# Mutating a minibinder against a polyketide cyclase/dehydrase/lipid transport protein

The target is a polyketide cyclase/dehydrase/lipid transport protein from Rudaeicoccus suwonensis.

Target sequence: MLGSVKPLVVQAYSTASVDRLWEVVTDWNRHGSYFPLTTMRIEPGAPGVGQEFAGTTAVGPVRFVDSMVVTQWQPPGRDGCFAIRKTGRLLAGTATVRVQPEGDGSRITWTTDAGPRPQWLGRIVAPVSRVAGRLIYGRVVTGMAKAAARDD

Starting binder sequence: DRELLRRLVKALFRVVEVAEDGDSSREERQEARRSLARAVRRVLERADDDDEDDEFKFAVILLLIEAAQVSPEVGRLLARELEKALRRR

Here is the predicted structure of the unmutated complex.
């Protein structure tokens, strides 16, 4: 269980508006362009709570499927926020993404409190997962922030 | 099983470490890659045994996927080792 591990938090600033940043971060089909080696599958349905999707990451013949469901959905009035819960066999936990006005632009904050289900596995992989997570998600939020700014 | 996973973690860190070090020699990079290839083969051989330990398989998959997402060089090496293992039908 992941109870003793601190959540991973990454942030990025964008010159884009909050509304534009929200459009970018909630376009599930584009998520594969930010996460290396990953393709997305989106289950039919409207955006919002209950929306299901999965990312499949592949290395050679090996595939890893990370399934999730939206559990919170608050499009921007001022701030936007959505949350997801992991629904697959390998990972448990949640993630939350917020977009907020900041200066003349906006800020994305991505919080992930997730990890492998068996606790001993978490301890062994933690050094790799901690570094990898910060680098991967840091690149993701930076990429999304840049993409939002370019489309303006 | 845990020792095999720890050795894989150490080999993964070593490959990344020498790749990020501009002063590393060709020999150091090659040795790190060989060490990783050996660690990968060992964990794949263990995973190819009886399917009694799904957690070990999940650990291997997670480590390989995360490493490949961080480093394209590591991803290519892992893909080659995985393809070799698959060819052993």
């Amino acid at each position: 269980m992941l109870g003793s591990v601190k959540p991973l938090v990454v942030q990025a600033y964008s010159t884009a508006s909050v509304d534009r940043l929200w459009e970018v971060v909630t376009d599930w089909n584009r998520h594969g362009s930010y996460f290396p080696l990953t393709t997305m599958r989106i289950e039919p349905g409207a955006p919002g709570v209950g929306q299901e999707f999965a990312g499949t990451t592949a290395v050679g013949p090996v595939r890893f499927v990370d399934s999730m469901v939206v559990t919170q959905w608050q499009p921007p009035g001022r701030d936007g926020c959505f949350a997801i819960r992991k629904t697959g066999r390998l990972l448990a936990g949640t993630a939350t993404v917020r977009v907020q006005p900041e200066g003349d632009g906006s800020r994305i904050t991505w919080t992930t409190d997730a990890g492998p289900r068996p606790q001993w596995l978490g301890r062994i992989v933690a050094p790799v997962s901690r570094v990898a997570g910060r680098l991967i998600y840091g690149r993701v939020v930076t990429g999304m922030a840049k993409a939002a700014a370019r489309d303006d | 099983d845990r020792e095999l996973l720890r050795r894989l973690v150490k080999a993964l860190f070593r490959v990344v470490e020498v790749a990020e070090d501009g002063d590393s020699s060709r020999e150091e990079r090659q040795e790190a890659r060989r060490s990783l290839a050996r660690a990968v083969r060992r964990v794949l051989e263990r995973a190819d045994d009886d399917d009694e330990d799904d957690e070990f398989k999940f650990a291997v998959i997670l480590l390989l996927i995360e490493a490949a997402q961080v480093s394209p060089e590591v991803g290519r090496l892992l893909a080659r080792e995985l393809e070799k293992a698959l060819r052993r039908r």

All structures and changes in binding described here come from computation, not experiment.

## E66A, L82I and L86M

E66A removes the binder's hydrogen bond to target Ser129 from helix 3. In helix 4, L82I replaces a leucine lying against target Val59, Pro61 and Val62, and L86M replaces another against Pro61.

This mutant is expected to be a weaker binder, so the starting design remains the parent sequence. Ala66 only grazes target Ile136, Ile82 loses target Val59, and Met86 keeps the proline contact. The missing hydrogen bond or the thinner packing could be responsible.

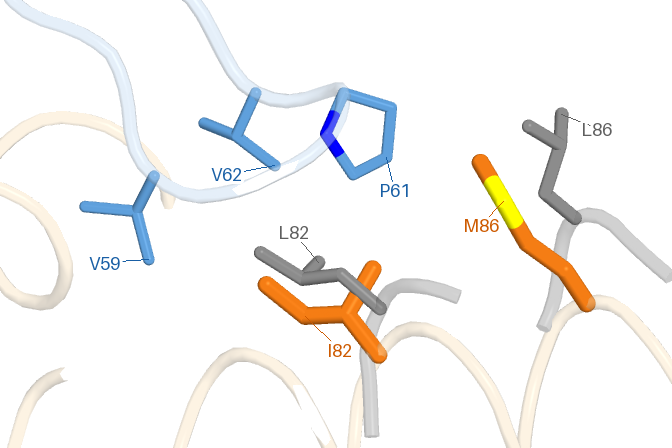
L82I and L86M beside target Val59, Pro61 and Val62, with old side chains in gray, new ones in orange and target residues in blue. Throughout, dashed lines are the polar contacts of just the one model drawn; only those that persist from model to model count as bonds in the text.

## L62M

Binder Leu62, in helix 3, rests on Pro116 in a target loop, and L62M gives it an unbranched side chain.

The mutation is expected to reduce affinity sharply and is dropped. The mutant cannot be placed reliably on the target. Leucine's branched shape may fit here in a way that flexible methionine cannot, although both are hydrophobic.

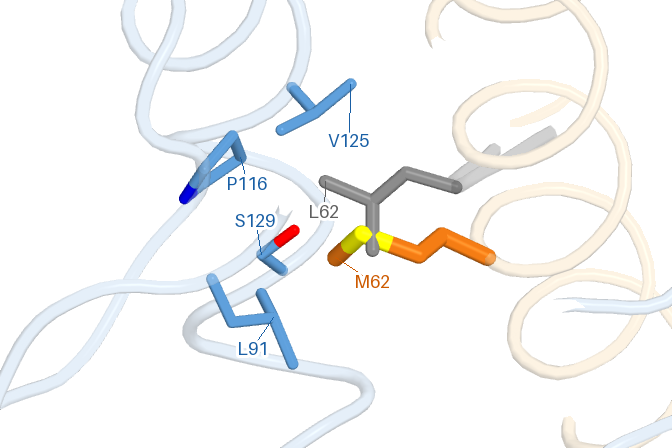
L62M with target Leu91, Pro116, Val125 and Ser129.

## V16I and E55D

V16I enlarges a helix 1 residue that has no lasting contact with the target. E55D shortens a helix 3 glutamate that touches target Pro118 and Trp120 and hydrogen-bonds to the latter.

The pair comes out ahead in the prediction and enters the parent sequence. Ile16 brushes target Val128, Val131 and Leu135, while Asp55 keeps only the packing against target Trp120. Extra reach toward a hydrophobic helix may outweigh the lost hydrogen bond, though neither mutation is tested alone.

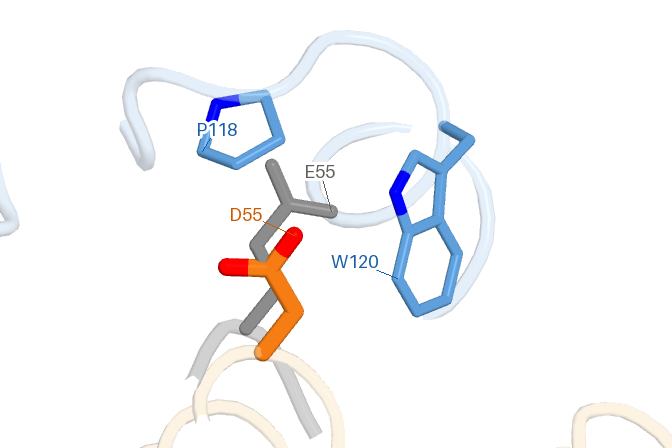
E55D beside target Pro118 and Trp120.

## L12Y and L63K

L12Y puts an aromatic ring where helix 1 skims target Val128. L63K puts a charge where helix 3 presses against target Val125 and Val128.

The result is a far poorer predicted binder, and both mutations are discarded. No dependable bound arrangement emerges. Burying lysine against valines is probably costly, and tyrosine may add crowding.

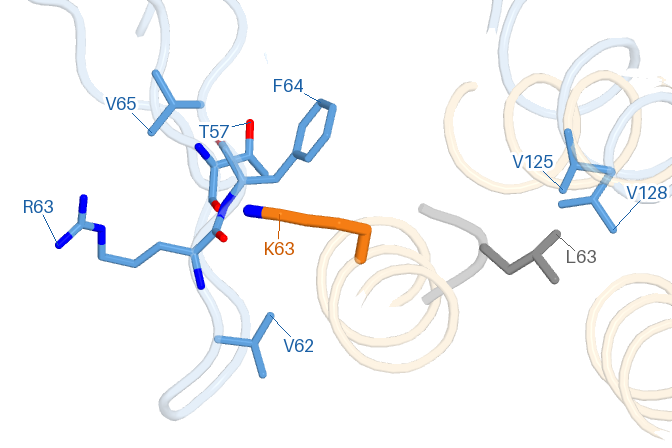
L63K, overlaid on the parent's pose, with target Thr57, Val62, Phe64, Val125 and Val128.

## I16Y

Binder Ile16 lightly contacts target Val128, Val131 and Leu135, and I16Y swaps it for a larger, hydroxyl-tipped ring.

This mutant comes out far behind in the prediction, so isoleucine stays. Its position on the target is too uncertain to read contacts from. A site that accepts valine and isoleucine may lack room for tyrosine, or a partner for its hydroxyl.

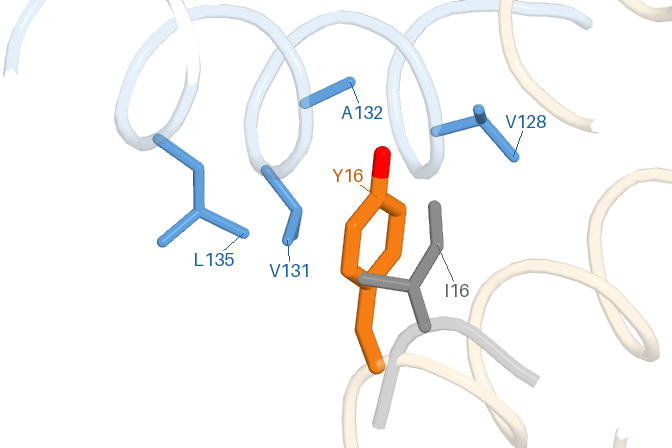
I16Y, superimposed on the parent's pose, with target Val128, Val131, Ala132 and Leu135.

## S71N

S71N changes a serine in the binder loop after helix 3, which makes no persistent target contact.

The mutation is expected to enhance affinity and is carried forward. Asn71 has no stable target partner either, although binder Asp55 now meets target Leu121. The contacts offer no clear explanation, but asparagine may suit the loop's backbone shape.

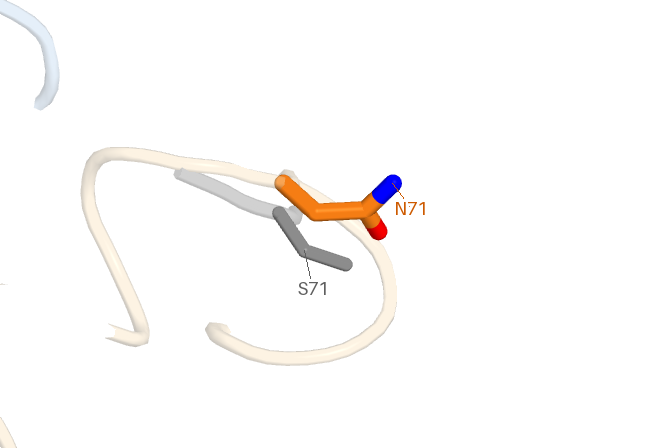
S71N, with no target residue near enough to show.

## F58D and E66Q

F58D replaces a helix 3 ring nestled among target Phe64, Leu90, Leu91, Pro116 and Leu121. E66Q neutralizes the glutamate bonded to target Ser129.

Predicted affinity is essentially unchanged, and the parent sequence is retained. Asp58 keeps target Leu90 and forms a salt bridge with target Arg89, while Gln66 preserves the serine hydrogen bond. Binder Asp55 and Leu86 lose target Leu121 and Pro61, respectively. The new charge pair may roughly repay the lost packing.

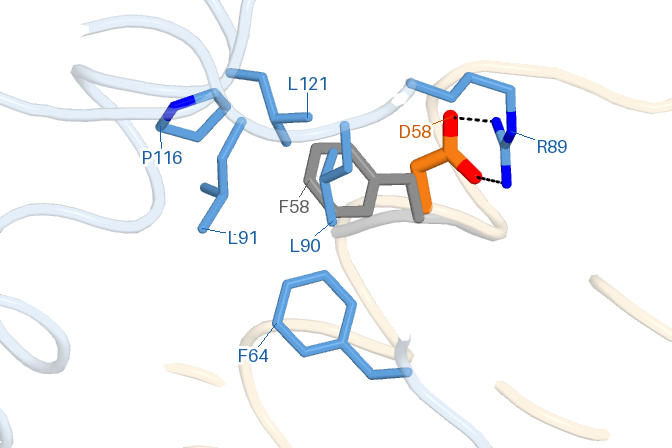
F58D among target Phe64, Arg89, Leu90, Leu91, Pro116 and Leu121.

## F58G, V70M and L82I

F58G removes that same ring from its hydrophobic cluster. V70M lengthens a helix 3 residue touching target Ala132 and Ile136, and L82I reshapes the leucine on target Val59, Pro61 and Val62.

Together they are expected to reduce affinity, and none is kept. Met70 adds target Val131 and Leu135, but Gly58 hardly reaches target Leu90, and Ile82 loses target Val59. The salt bridge from binder Glu20 to target Arg139 also disappears. Glycine may be costly because it gives up packing with no charge pair in return and tends to destabilize helices.

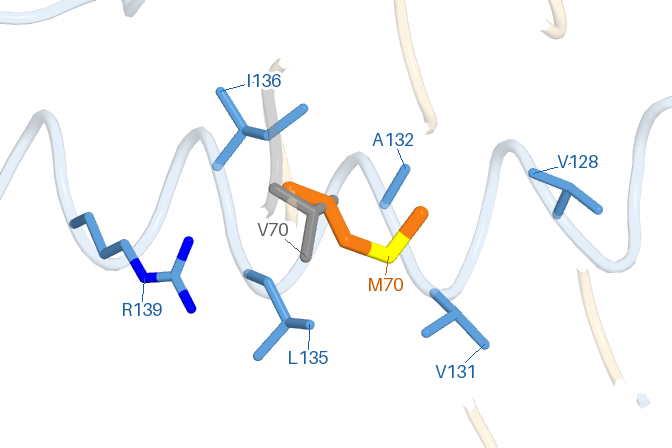
V70M with target Val128, Val131, Ala132, Leu135, Ile136 and Arg139.

## F58R, Q69R and E83R

F58R puts arginine into the cluster around target Leu90. Q69R replaces a helix 3 glutamine that hydrogen-bonds to target Thr38 and the Pro36 backbone, and E83R reverses a helix 4 charge loosely contacting target Gly60 and Pro61.

This is a poorer predicted binder, so the parent sequence stands. Arg58 sits near target Arg89, and Arg69 bonds to target Thr38 and Thr57 but loses the backbone bond. Arg83 remains peripheral. Repulsion between like charges and the altered hydrogen bonding are both plausible costs.

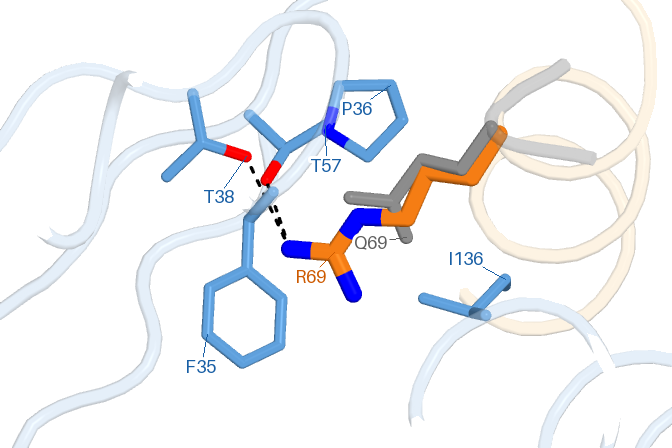
Q69R with target Phe35, Pro36, Thr38, Thr57 and Ile136.

## A59L and E66D

A59L enlarges a helix 3 alanine just within reach of target Leu121 and Val125. E66D shortens the binder's link to target Ser129.

The mutant is expected to be a much weaker binder and is set aside. Leu59 engages both hydrophobic neighbors and Asp66 keeps the hydrogen bond, yet binder Arg2, Leu5 and Phe13 lose target Trp120, Ile124 and Val131, respectively. Added bulk or a shorter link may shift the binder and loosen helix 1.

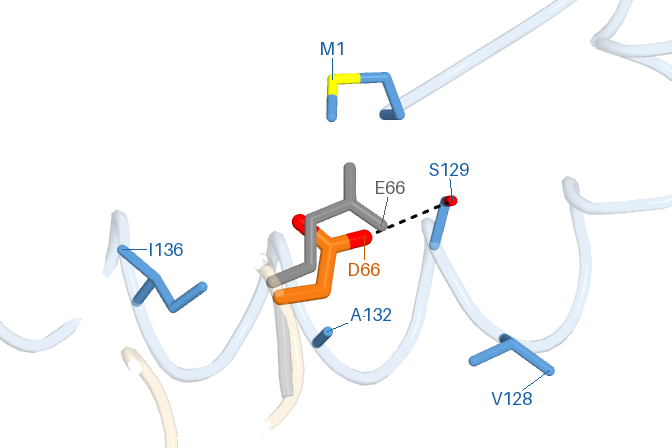
E66D near target Val128, Ser129, Ala132 and Ile136.

## I65L and A79G

I65L moves the branch of a helix 3 side chain lying on target Thr57, Ala58, Val59 and Phe64. A79G trims a helix 4 residue that grazes target Val59 and Gly60.

The pair comes out behind in the prediction and is not adopted. Leu65 keeps the same partners, but Gly79 loses target Gly60, and binder Asp55 and Ile61 lose target Leu121 and Phe64, respectively. Subtle repacking or a more flexible helix 4 could explain this.

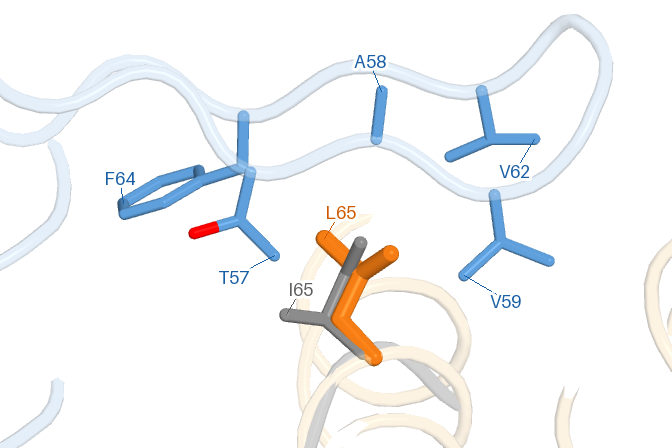
I65L against target Thr57, Ala58, Val59, Val62 and Phe64.

## E66Y and V70E

E66Y places a bulky ring at the hydrogen bond to target Ser129. V70E introduces an acid where valine meets target Ala132 and Ile136.

A large drop in affinity is expected, and the parent sequence stays as it is. The modelled complex is too uncertain to interpret. Tyrosine may crowd the target helix, and glutamate probably suits its nonpolar neighbors poorly.

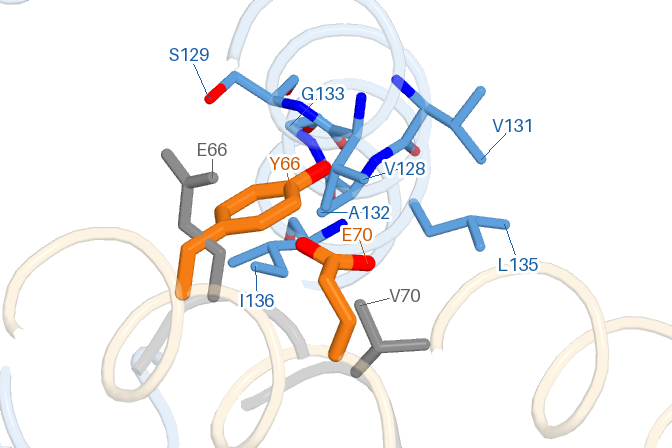
E66Y and V70E, overlaid on the parent's pose, near target Ser129, Ala132, Leu135 and Ile136.

## V70A and E83Y

V70A shrinks the valine on target Ala132 and Ile136, whose backbone bonds to target Arg139. E83Y replaces the glutamate at the fringe of target Gly60 and Pro61.

This better predicted binder becomes the parent sequence. Ala70 keeps the backbone bond and sits against target Ala132 and Leu135. Tyr83 lies on target Gly60 and Pro61, and binder Ile16 settles against target Val131. Aromatic rings often stack well on proline, and alanine may allow a closer approach, so either could contribute.

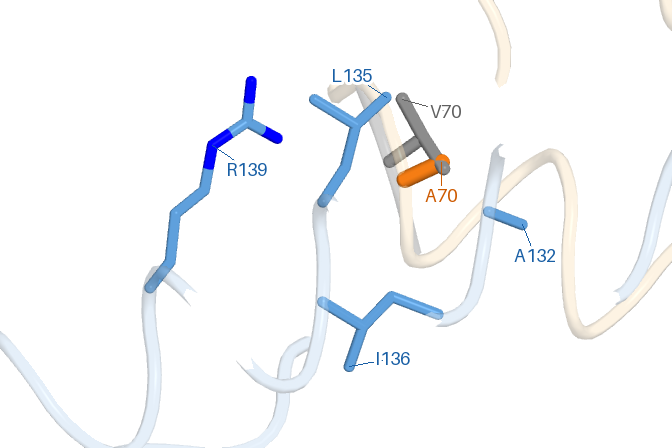
V70A with target Ala132, Leu135, Ile136 and Arg139.

## F13V, F58D and I61T

F13V shrinks a helix 1 residue on target Pro127 and Val131. F58D puts an acid into the cluster around target Leu90, and I61T makes a helix 3 contact with target Val62 and Phe64 smaller and more polar.

The combination is expected to be a stronger binder, and all three join the parent sequence. Asp58 again pairs with target Arg89. Val13 touches target Pro127 and Val128, binder Leu12 also engages that valine, and Thr61 keeps only target Val62. Since F58D with E66Q gives no net change, the gain may depend on the mutations accompanying the salt bridge.

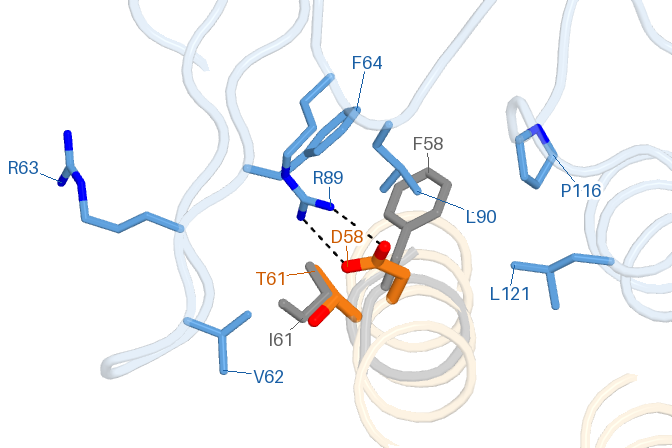
F58D and I61T near target Val62, Phe64, Arg89 and Leu90.

## I16M, E66L and A70M

I16M alters the binder's contact with target Val131, and E66L removes its polar partner for target Ser129. A70M enlarges the alanine now against target Ala132, Leu135 and Ile136.

In the prediction this mutant falls far behind, and it is rejected. Met16 shifts to target Val128, Leu66 touches the serine without a hydrogen bond, and Met70 adds target Val131. Binder Glu20 loses target Leu135 and its salt bridge to Arg139. Both mutants containing Met70 lose that bridge, suggesting that methionine displaces it.

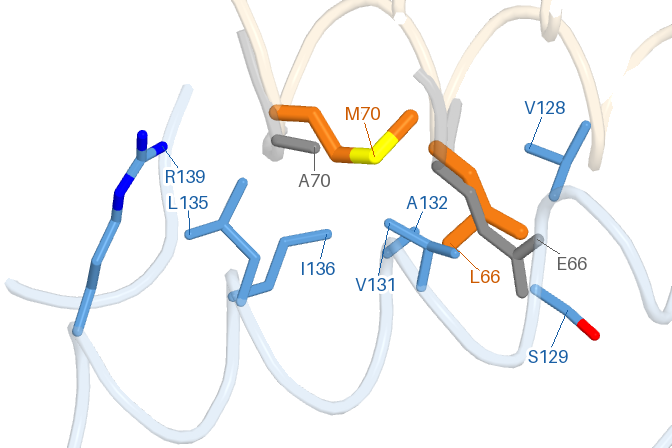
A70M and E66L with target Ser129, Val131, Ala132, Leu135, Ile136 and Arg139.

## E20S

E20S shortens and neutralizes the helix 1 glutamate that leans on target Leu135 and pairs with target Arg139.

The mutation is expected to reduce affinity, so glutamate stays. Ser20 has only a glancing contact with the leucine and no salt bridge. As a lone mutation, it suggests that glutamate's reach and charge are useful here.

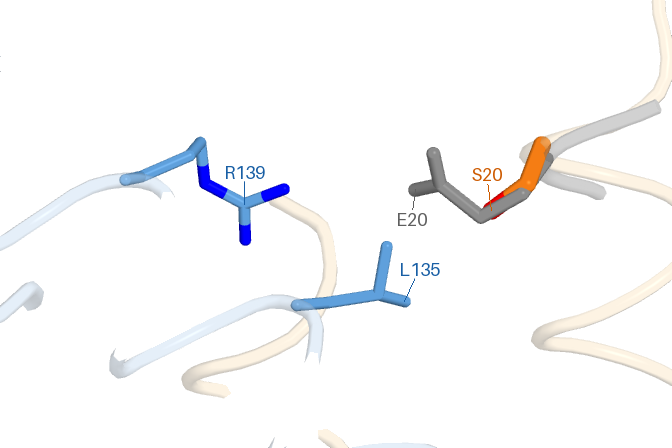
E20S beside target Leu135 and Arg139.

## The resulting design

The best design carries F13V, V16I, E55D, F58D, I61T, V70A, S71N and E83Y. It is expected to be a much stronger binder than the starting design, and its interface is modelled with confidence.

Final binder sequence: DRELLRRLVKALVRVIEVAEDGDSSREERQEARRSLARAVRRVLERADDDDEDDDFKDAVTLLLIEAAQANPEVGRLLARELYKALRRR

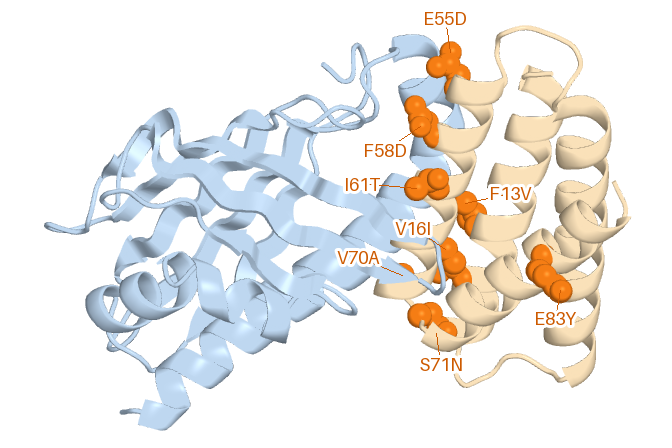
The final complex, with the target in pale blue, the binder in pale orange and side chains that differ from the start as orange spheres.

## What this target wants from a binder

The predictions favor a hydrophobic face centered on binder helix 3, with Leu62 on target Leu91 and Pro116, Leu63 on target Val125 and Val128, and Ile65 on target Thr57 and Phe64. Helix 1 adds aliphatic side chains at positions 9, 12, 13 and 16 along the target helix from Ile124 to Val131. Alanine at binder positions 59 and 70 and tyrosine at 83 also appear suitable, though that evidence comes from combined mutations.

Around this face, the favored designs match polar partners. Acids at binder positions 20 and 58 meet target Arg139 and Arg89. Glutamate, or possibly glutamine, at 66 bonds to target Ser129, and glutamine at 69 bonds to target Thr38 and the Pro36 backbone.

The clearest things to avoid in the binder are methionine at 62, tyrosine at 16 and serine at 20, each predicted to weaken binding alone. Combined mutations also argue against charges at 63 or 70, bulk at 59 or 70, arginine at 58, glycine within the helices and loss of the hydrogen bond at 66.